How does a small helical protein grip a surface that offers so few large side chains to hold? This site on the Hydrophobic W protein from Streptomyces is built mostly of loops and strands, where glycine, alanine and serine lie among scattered hydrophobic and basic residues. A binder has to accommodate backbone, greasy patches and charge all at once.

The target sequence, which may be one domain of the protein: MRIASLAAVAVTFATATLGFSAPQAHAGTLLEFRVKNMTTGKCLQWNGYDKPVSQVTCKKTMKQYWGKAGTMVQSMGTGLIGEGCLTAPKKHEGRAYGRVCSDQQRKYIGWAILSTAPNAKGVIGSASGGYLKVVKSGQVVVGKRVSGNRDLWKFIA

The starting minibinder, 93 residues long: YLNLAAIVDELAQPVIFAIRRGDEERARNFIRLYGAQYAEQDSDSSKTPEEKVEILYNEVKKAVREKLKDDEEARDIIVQIINEEFEKFKASQ

A model of the two together, with the target as the first chain:
Amino acid sequence: MRIASLAAVAVTFATATLGFSAPQAHAGTLLEFRVKNMTTGKCLQWNGYDKPVSQVTCKKTMKQYWGKAGTMVQSMGTGLIGEGCLTAPKKHEGRAYGRVCSDQQRKYIGWAILSTAPNAKGVIGSASGGYLKVVKSGQVVVGKRVSGNRDLWKFIA
Amino acid sequence: YLNLAAIVDELAQPVIFAIRRGDEERARNFIRLYGAQYAEQDSDSSKTPEEKVEILYNEVKKAVREKLKDDEEARDIIVQIINEEFEKFKASQ
């Protein structure tokens, strides 16, 4: 169920029930979010296991919803929470893709995201090196920082 | 807007997890990445990038000391890595 609640409702509910039923989240953090590219205005989409992720017109579809679990960025579009992970490529400047959340690719499923608060903006850094970005073709890749906003992402509900 | 306490928690947890699995490279990468991101994205114009990273790293050391009060070895390794990454950040400025 989407919390249609404003940020204030989420804060109030979380603080009132005090931490014995669900993972602790700081006030104002989105538990489910879309990831919008600041240059293209398009949203990151899960396209299946072992397939590249893409950016497409932002829609409220489960394939465009993600959740952060520790360092993992997990797809909500797999039908089973915690099964599909945003995954960095082994080769620099390669395409990001989806994979089962498995320790076989541990360094490639780790991401540094400073904030997932509503409308937070920032880079998305891979523990394996590089940053999530959109290239001129429109593909989503992981590589060196770039000028402009192609490596900047906005976290939206 | 950035919430320092939330950022500290988001960094401390994966660093602790990485060190308990013997993965120093992963811990260093997250420490470096969060420092660089915080210095770039924090809006406080009254502080230099070095001052911002110092604030973040000191708060992370506090959190690690609290979370690992019963694991001195992991705690000391993480504190050392944070100090080393801070020196690298300063040298890069």

Every structure and outcome here was computed, so the verdicts reflect predicted interface quality and no measured affinity. Each step made substitutions in the template, meaning the best design up to that point, and was judged against it.

## Step 1: Y34E

Y34E was predicted to be deleterious. It exchanged an aromatic ring on binder helix 2 for a carboxylate, but neither version could be placed reliably on the target, so contacts could not explain the result.

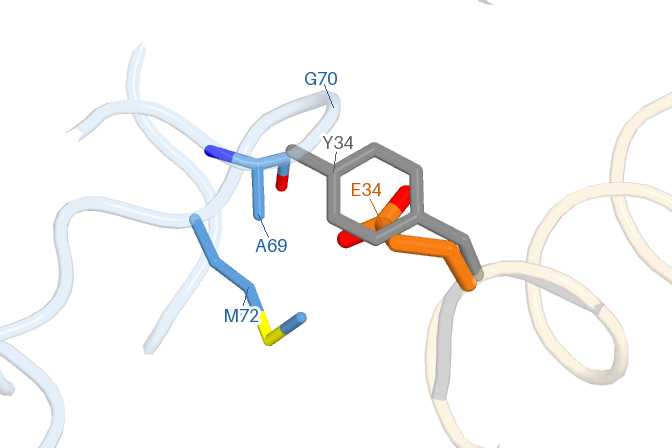
Y34E near target A69, G70 and M72, with the old binder laid onto the new pose, the old side chain gray, the new one orange and target residues blue. Throughout, dashed lines are the polar contacts of just the one model drawn; the description keeps to bonds found in a majority of the models.

## Step 2: A6E/F30H/Q41E

The calculation disfavored A6E/F30H/Q41E. These substitutions added an acid to each of the first two helices and made a ring on helix 2 more polar. Again there was no trustworthy complex to interpret, and the starting design remained the template.

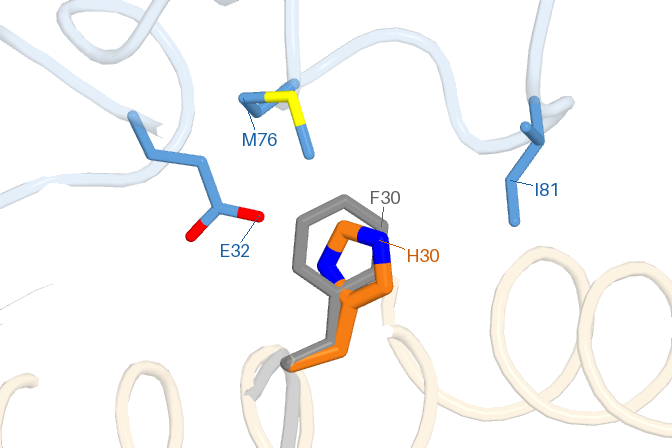
F30H with target E32, M76 and I81, the old binder superimposed on the new pose.

## Step 3: R21E

R21E outperformed the template in silico by a wide margin and was carried forward. The binder now took up a well-defined position, with E21 on helix 1 resting against target R106 and forming a salt bridge to it. An arginine there would presumably have repelled R106, so one charge reversal may have both removed a penalty and supplied an anchor.

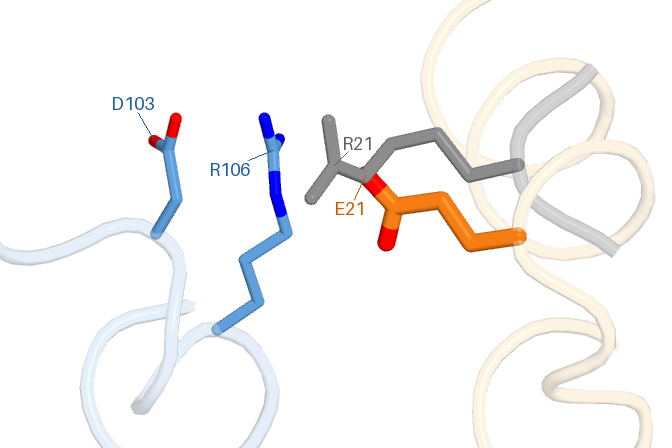
R21E beside target D103 and R106.

## Step 4: E21Q/Q37R

E21Q/Q37R was predicted to be severely damaging, and the modelled placement became unreliable again. Glutamine at binder position 21 lacked the charge for the salt bridge. On helix 2, Q37 had hydrogen-bonded to the backbone of target A112 while nestling against A112, L114 and V123, a likely poor home for a long cation. Either change could have been responsible.

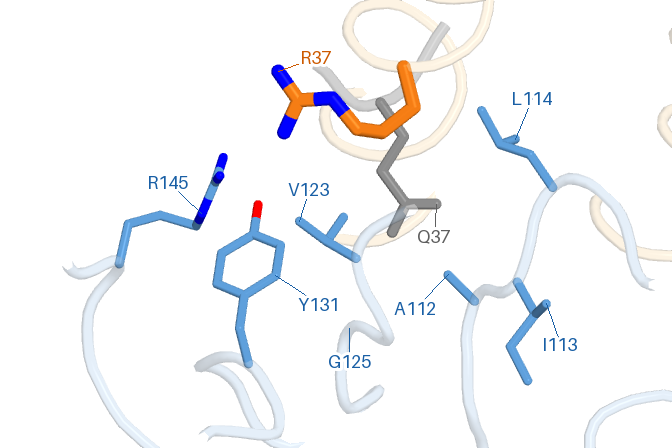
Q37R among target residues including A112, L114, V123 and Y131.

## Step 5: Y1M/R26A/A36E

Y1M/R26A/A36E was strongly favored by the calculation and became the template. On helix 2, R26 had held a positive charge close to target R106; alanine removed it while keeping contact with target K107. Binder E36 hydrogen-bonded to target Y131, where alanine had made no consistent contact. Loop position 1 had no lasting partner before or after.

Elsewhere, binder E10 met target G70, binder D23 formed a salt bridge with target K107, and binder R32 hydrogen-bonded to target Y131. Binder E40 lost its bridge to target R145, and binder Q41 its hold on target L114 and V123. Reduced repulsion and the new hydrogen bonds are both plausible causes, but were not tested separately.

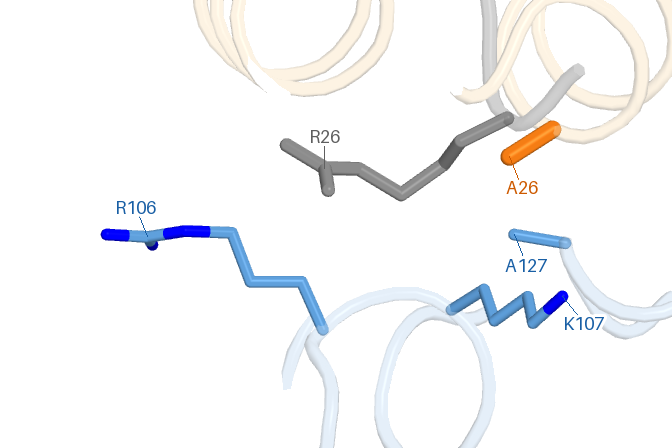
R26A alongside target R106, K107 and A127.

## Step 6: E10K

By the score, E10K was far inferior. E10 on helix 1 had formed a salt bridge with target K68 and lain against G70, whereas lysine only grazed target L114. The binder's D23 salt bridge and R32 hydrogen bond also vanished, and new bridges from its E25 and E40 did not compensate. This lone substitution suggests that a positive charge is unwelcome opposite target K68.

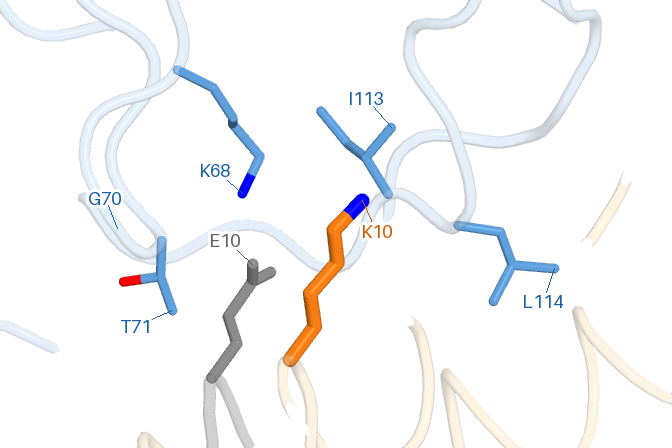
E10K with target K68, G70, T71 and L114.

## Step 7: M1Y/Y34N/E36V

M1Y/Y34N/E36V underperformed badly in silico, leaving no dependable model of the complex. On helix 2, Y34 had covered target A112 and L114, nonpolar side chains that a small, polar asparagine would probably cover poorly. Valine could not reproduce the hydrogen bond from binder E36 to target Y131. Position 1, which had no stable contact, seems the least likely culprit.

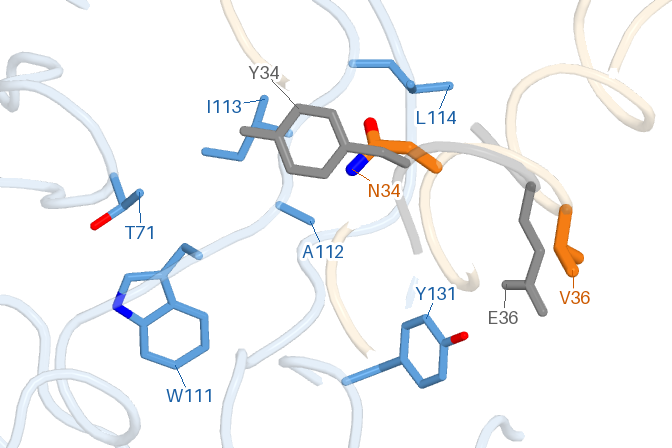
Y34N/E36V with target residues including A112, L114 and Y131.

## Step 8: E25S/F30T

The helix 2 pair E25S/F30T was predicted to be highly deleterious. Binder F30 had spanned target T71, G110 and A127, but threonine only brushed A127. Position 25 gave up just a marginal contact with that same alanine. The missing ring is therefore the likelier cause, since a large side chain can fill the space above small target residues.

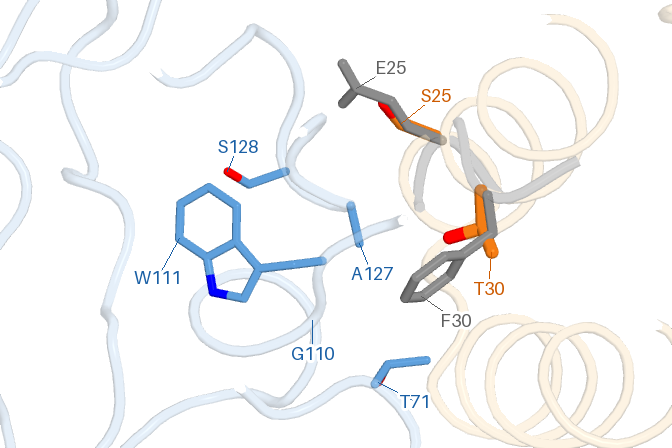
E25S/F30T near target T71, G110 and A127.

## Step 9: E10D/L33V

The calculation strongly disfavored E10D/L33V, which shortened two side chains by one carbon each. Binder D10 kept the salt bridge to target K68 but lost contact with G70. On helix 2, V33 still met target A112 and Y131 but no longer reached G125. Surrounding contacts rearranged as in step 6, suggesting that reach matters even when the chemistry is conserved.

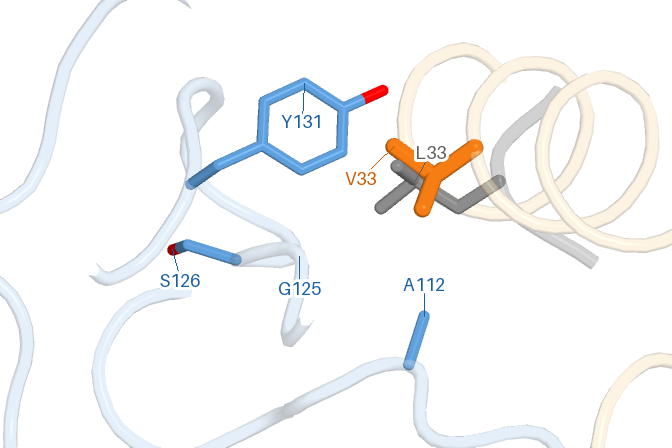
L33V amid target A112, G125, S126 and Y131.

## Step 10: Q37H/Q41L/S46E

Q37H/Q41L/S46E was predicted to be very damaging. Histidine preserved the packing of binder position 37 but lost both hydrogen bonds to the target backbone, at A112 and V123. Position 41 on helix 2 stayed peripheral, and loop position 46 had no regular partner in either form. That points toward the glutamine amide at 37, without isolating it.

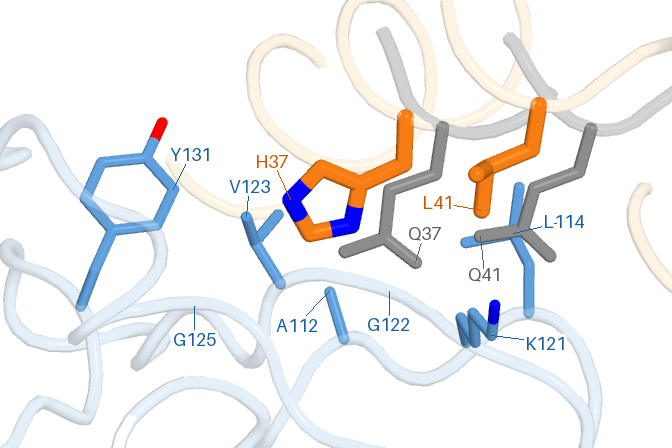
Q37H/Q41L with target A112, L114, K121, G122 and V123.

## Step 11: P14A/F17W

P14A/F17W was predicted to be beneficial, and both helix 1 substitutions joined the template. Binder W17 lay against target R106 as phenylalanine had, and position 14 still only skimmed target T71. Binder Q37 even lost its hydrogen bond to target V123, so the contacts do not explain the gain. Removing proline may have steadied the helix, or the larger ring may have suited arginine better.

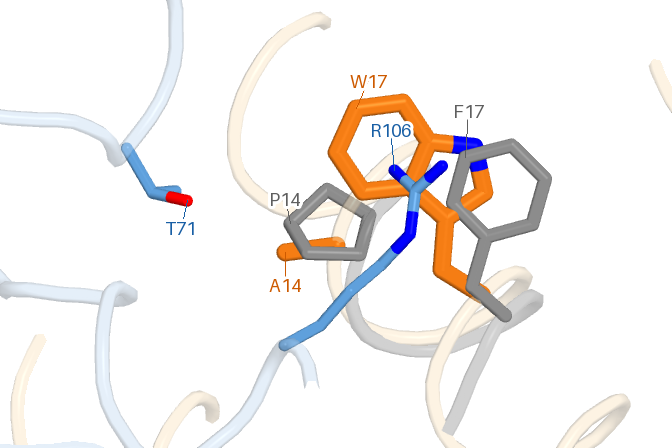
P14A/F17W beside target T71 and R106.

## Step 12: E10D/Q37H

Against the new template, E10D/Q37H was inferior by the score. Binder D10 retained target K68 and G70 but let go of T71. Binder H37 lost the hydrogen bond to the backbone of target A112, along with the packing against V123. Both replacements appeared to do only part of the original job.

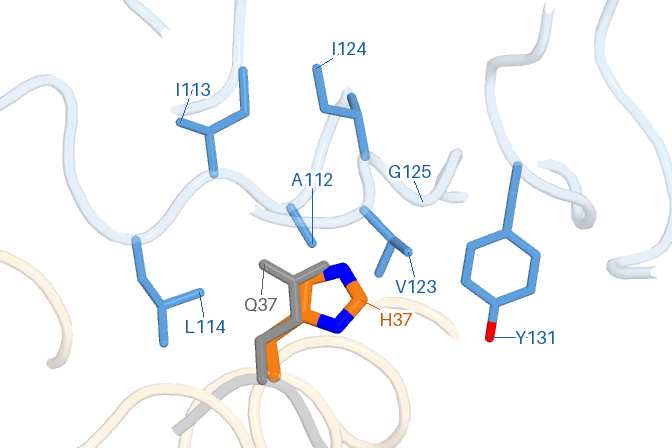
Q37H with target residues including A112, L114 and V123.

## Step 13: E10N/N29T

E10N/N29T greatly underperformed in silico. Neutral N10 lost the salt bridge to target K68 and found no stable alternative. On helix 2, T29 still touched target A127 but lacked asparagine's hydrogen bond to its backbone. The whole binder shifted, taking its Y34 and Y38 off target L114, which hints that one or both polar contacts had helped to position it.

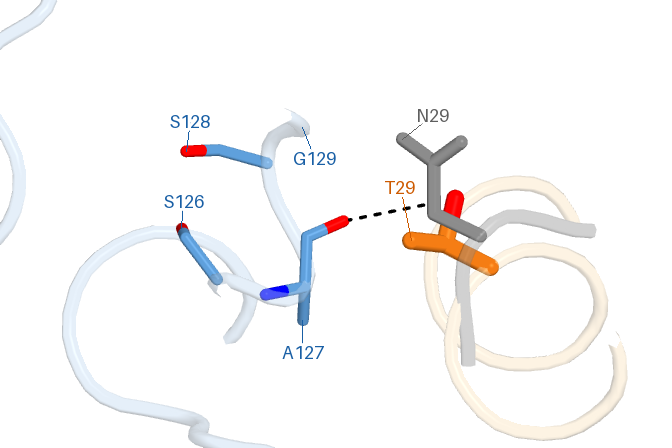
N29T next to target S126, A127, S128 and G129.

## Step 14: E10I/W17D/Y34M

E10I/W17D/Y34M was disfavored by the calculation. Binder D17 gained a salt bridge to target R106, and binder M34 added target I113 to its existing partners. However, isoleucine at position 10 forfeited the bridge to target K68, and binder L33 lost target S126. Those losses, or the removal of two aromatic side chains, may have outweighed the gains.

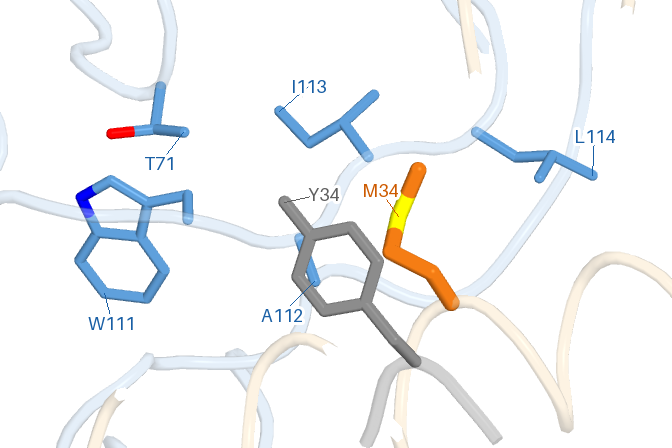
Y34M near target A112, I113 and L114.

## Step 15: L33Y

L33Y was predicted to be deleterious. Tyrosine kept leucine's contacts with target A112, G125, S126 and Y131, and added a hydrogen bond to the backbone of G130. Its binder neighbor Y34, however, came away from target L114. The bulkier ring may have disturbed adjacent packing by more than the extra bond was worth.

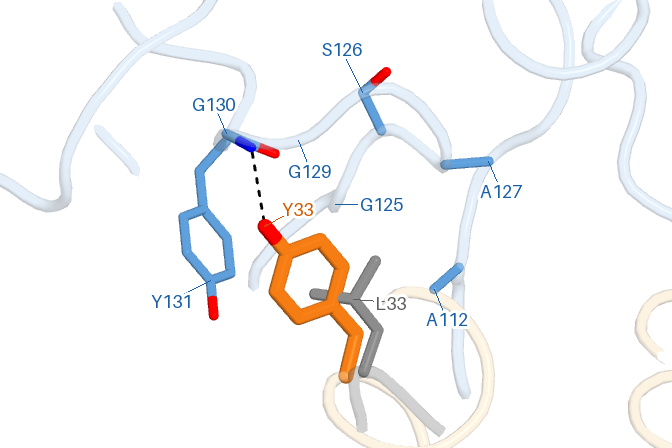
L33Y among target A112, G125, S126, G130 and Y131.

## What this target wants

The best design was the template from step 11, carrying Y1M/P14A/F17W/R21E/R26A/A36E. It was far superior to the start by the score, and its interface was predicted with confidence.

Its sequence: MLNLAAIVDELAQAVIWAIREGDEEAARNFIRLYGEQYAEQDSDSSKTPEEKVEILYNEVKKAVREKLKDDEEARDIIVQIINEEFEKFKASQ

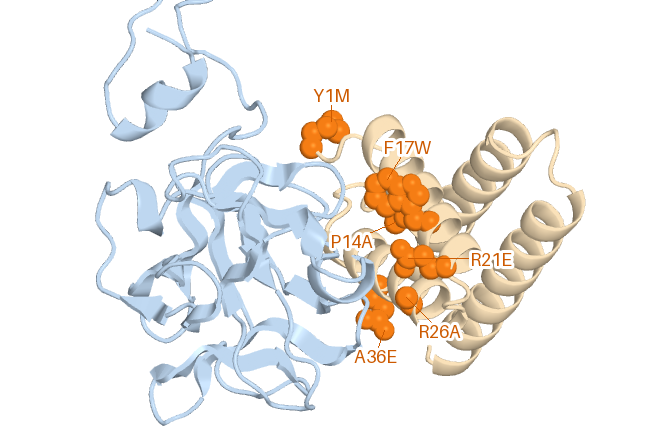
The final complex, with the target pale blue, the binder pale orange and side chains that differ from the start as orange spheres.

The predictions favor acids facing the target's basic residues: binder E10, E21 and D23 opposite target K68, R106 and K107, respectively. Single substitutions support glutamate over a basic residue at 10 and 21. Alanine at 14 and 26, tryptophan at 17 and glutamate at 36 were favored only as parts of combinations.

Along binder helix 2, the models favor a phenylalanine at 30 over target T71, G110 and A127, a leucine at 33, and a large residue such as tyrosine at 34 over target A112 and L114. Binder L2, I7 and Y38 also gather around that target leucine. Amides at 29 and 37 supply hydrogen bonds to the target backbone, while binder R32 and E36 engage target Y131.

The calculations argue against positive charge near target K68 or R106, and against tyrosine at binder position 33. Less directly, because these changes came in groups, they also discourage shortening the side chains at 10, 30 and 33 or replacing the two amides that bond to the target backbone.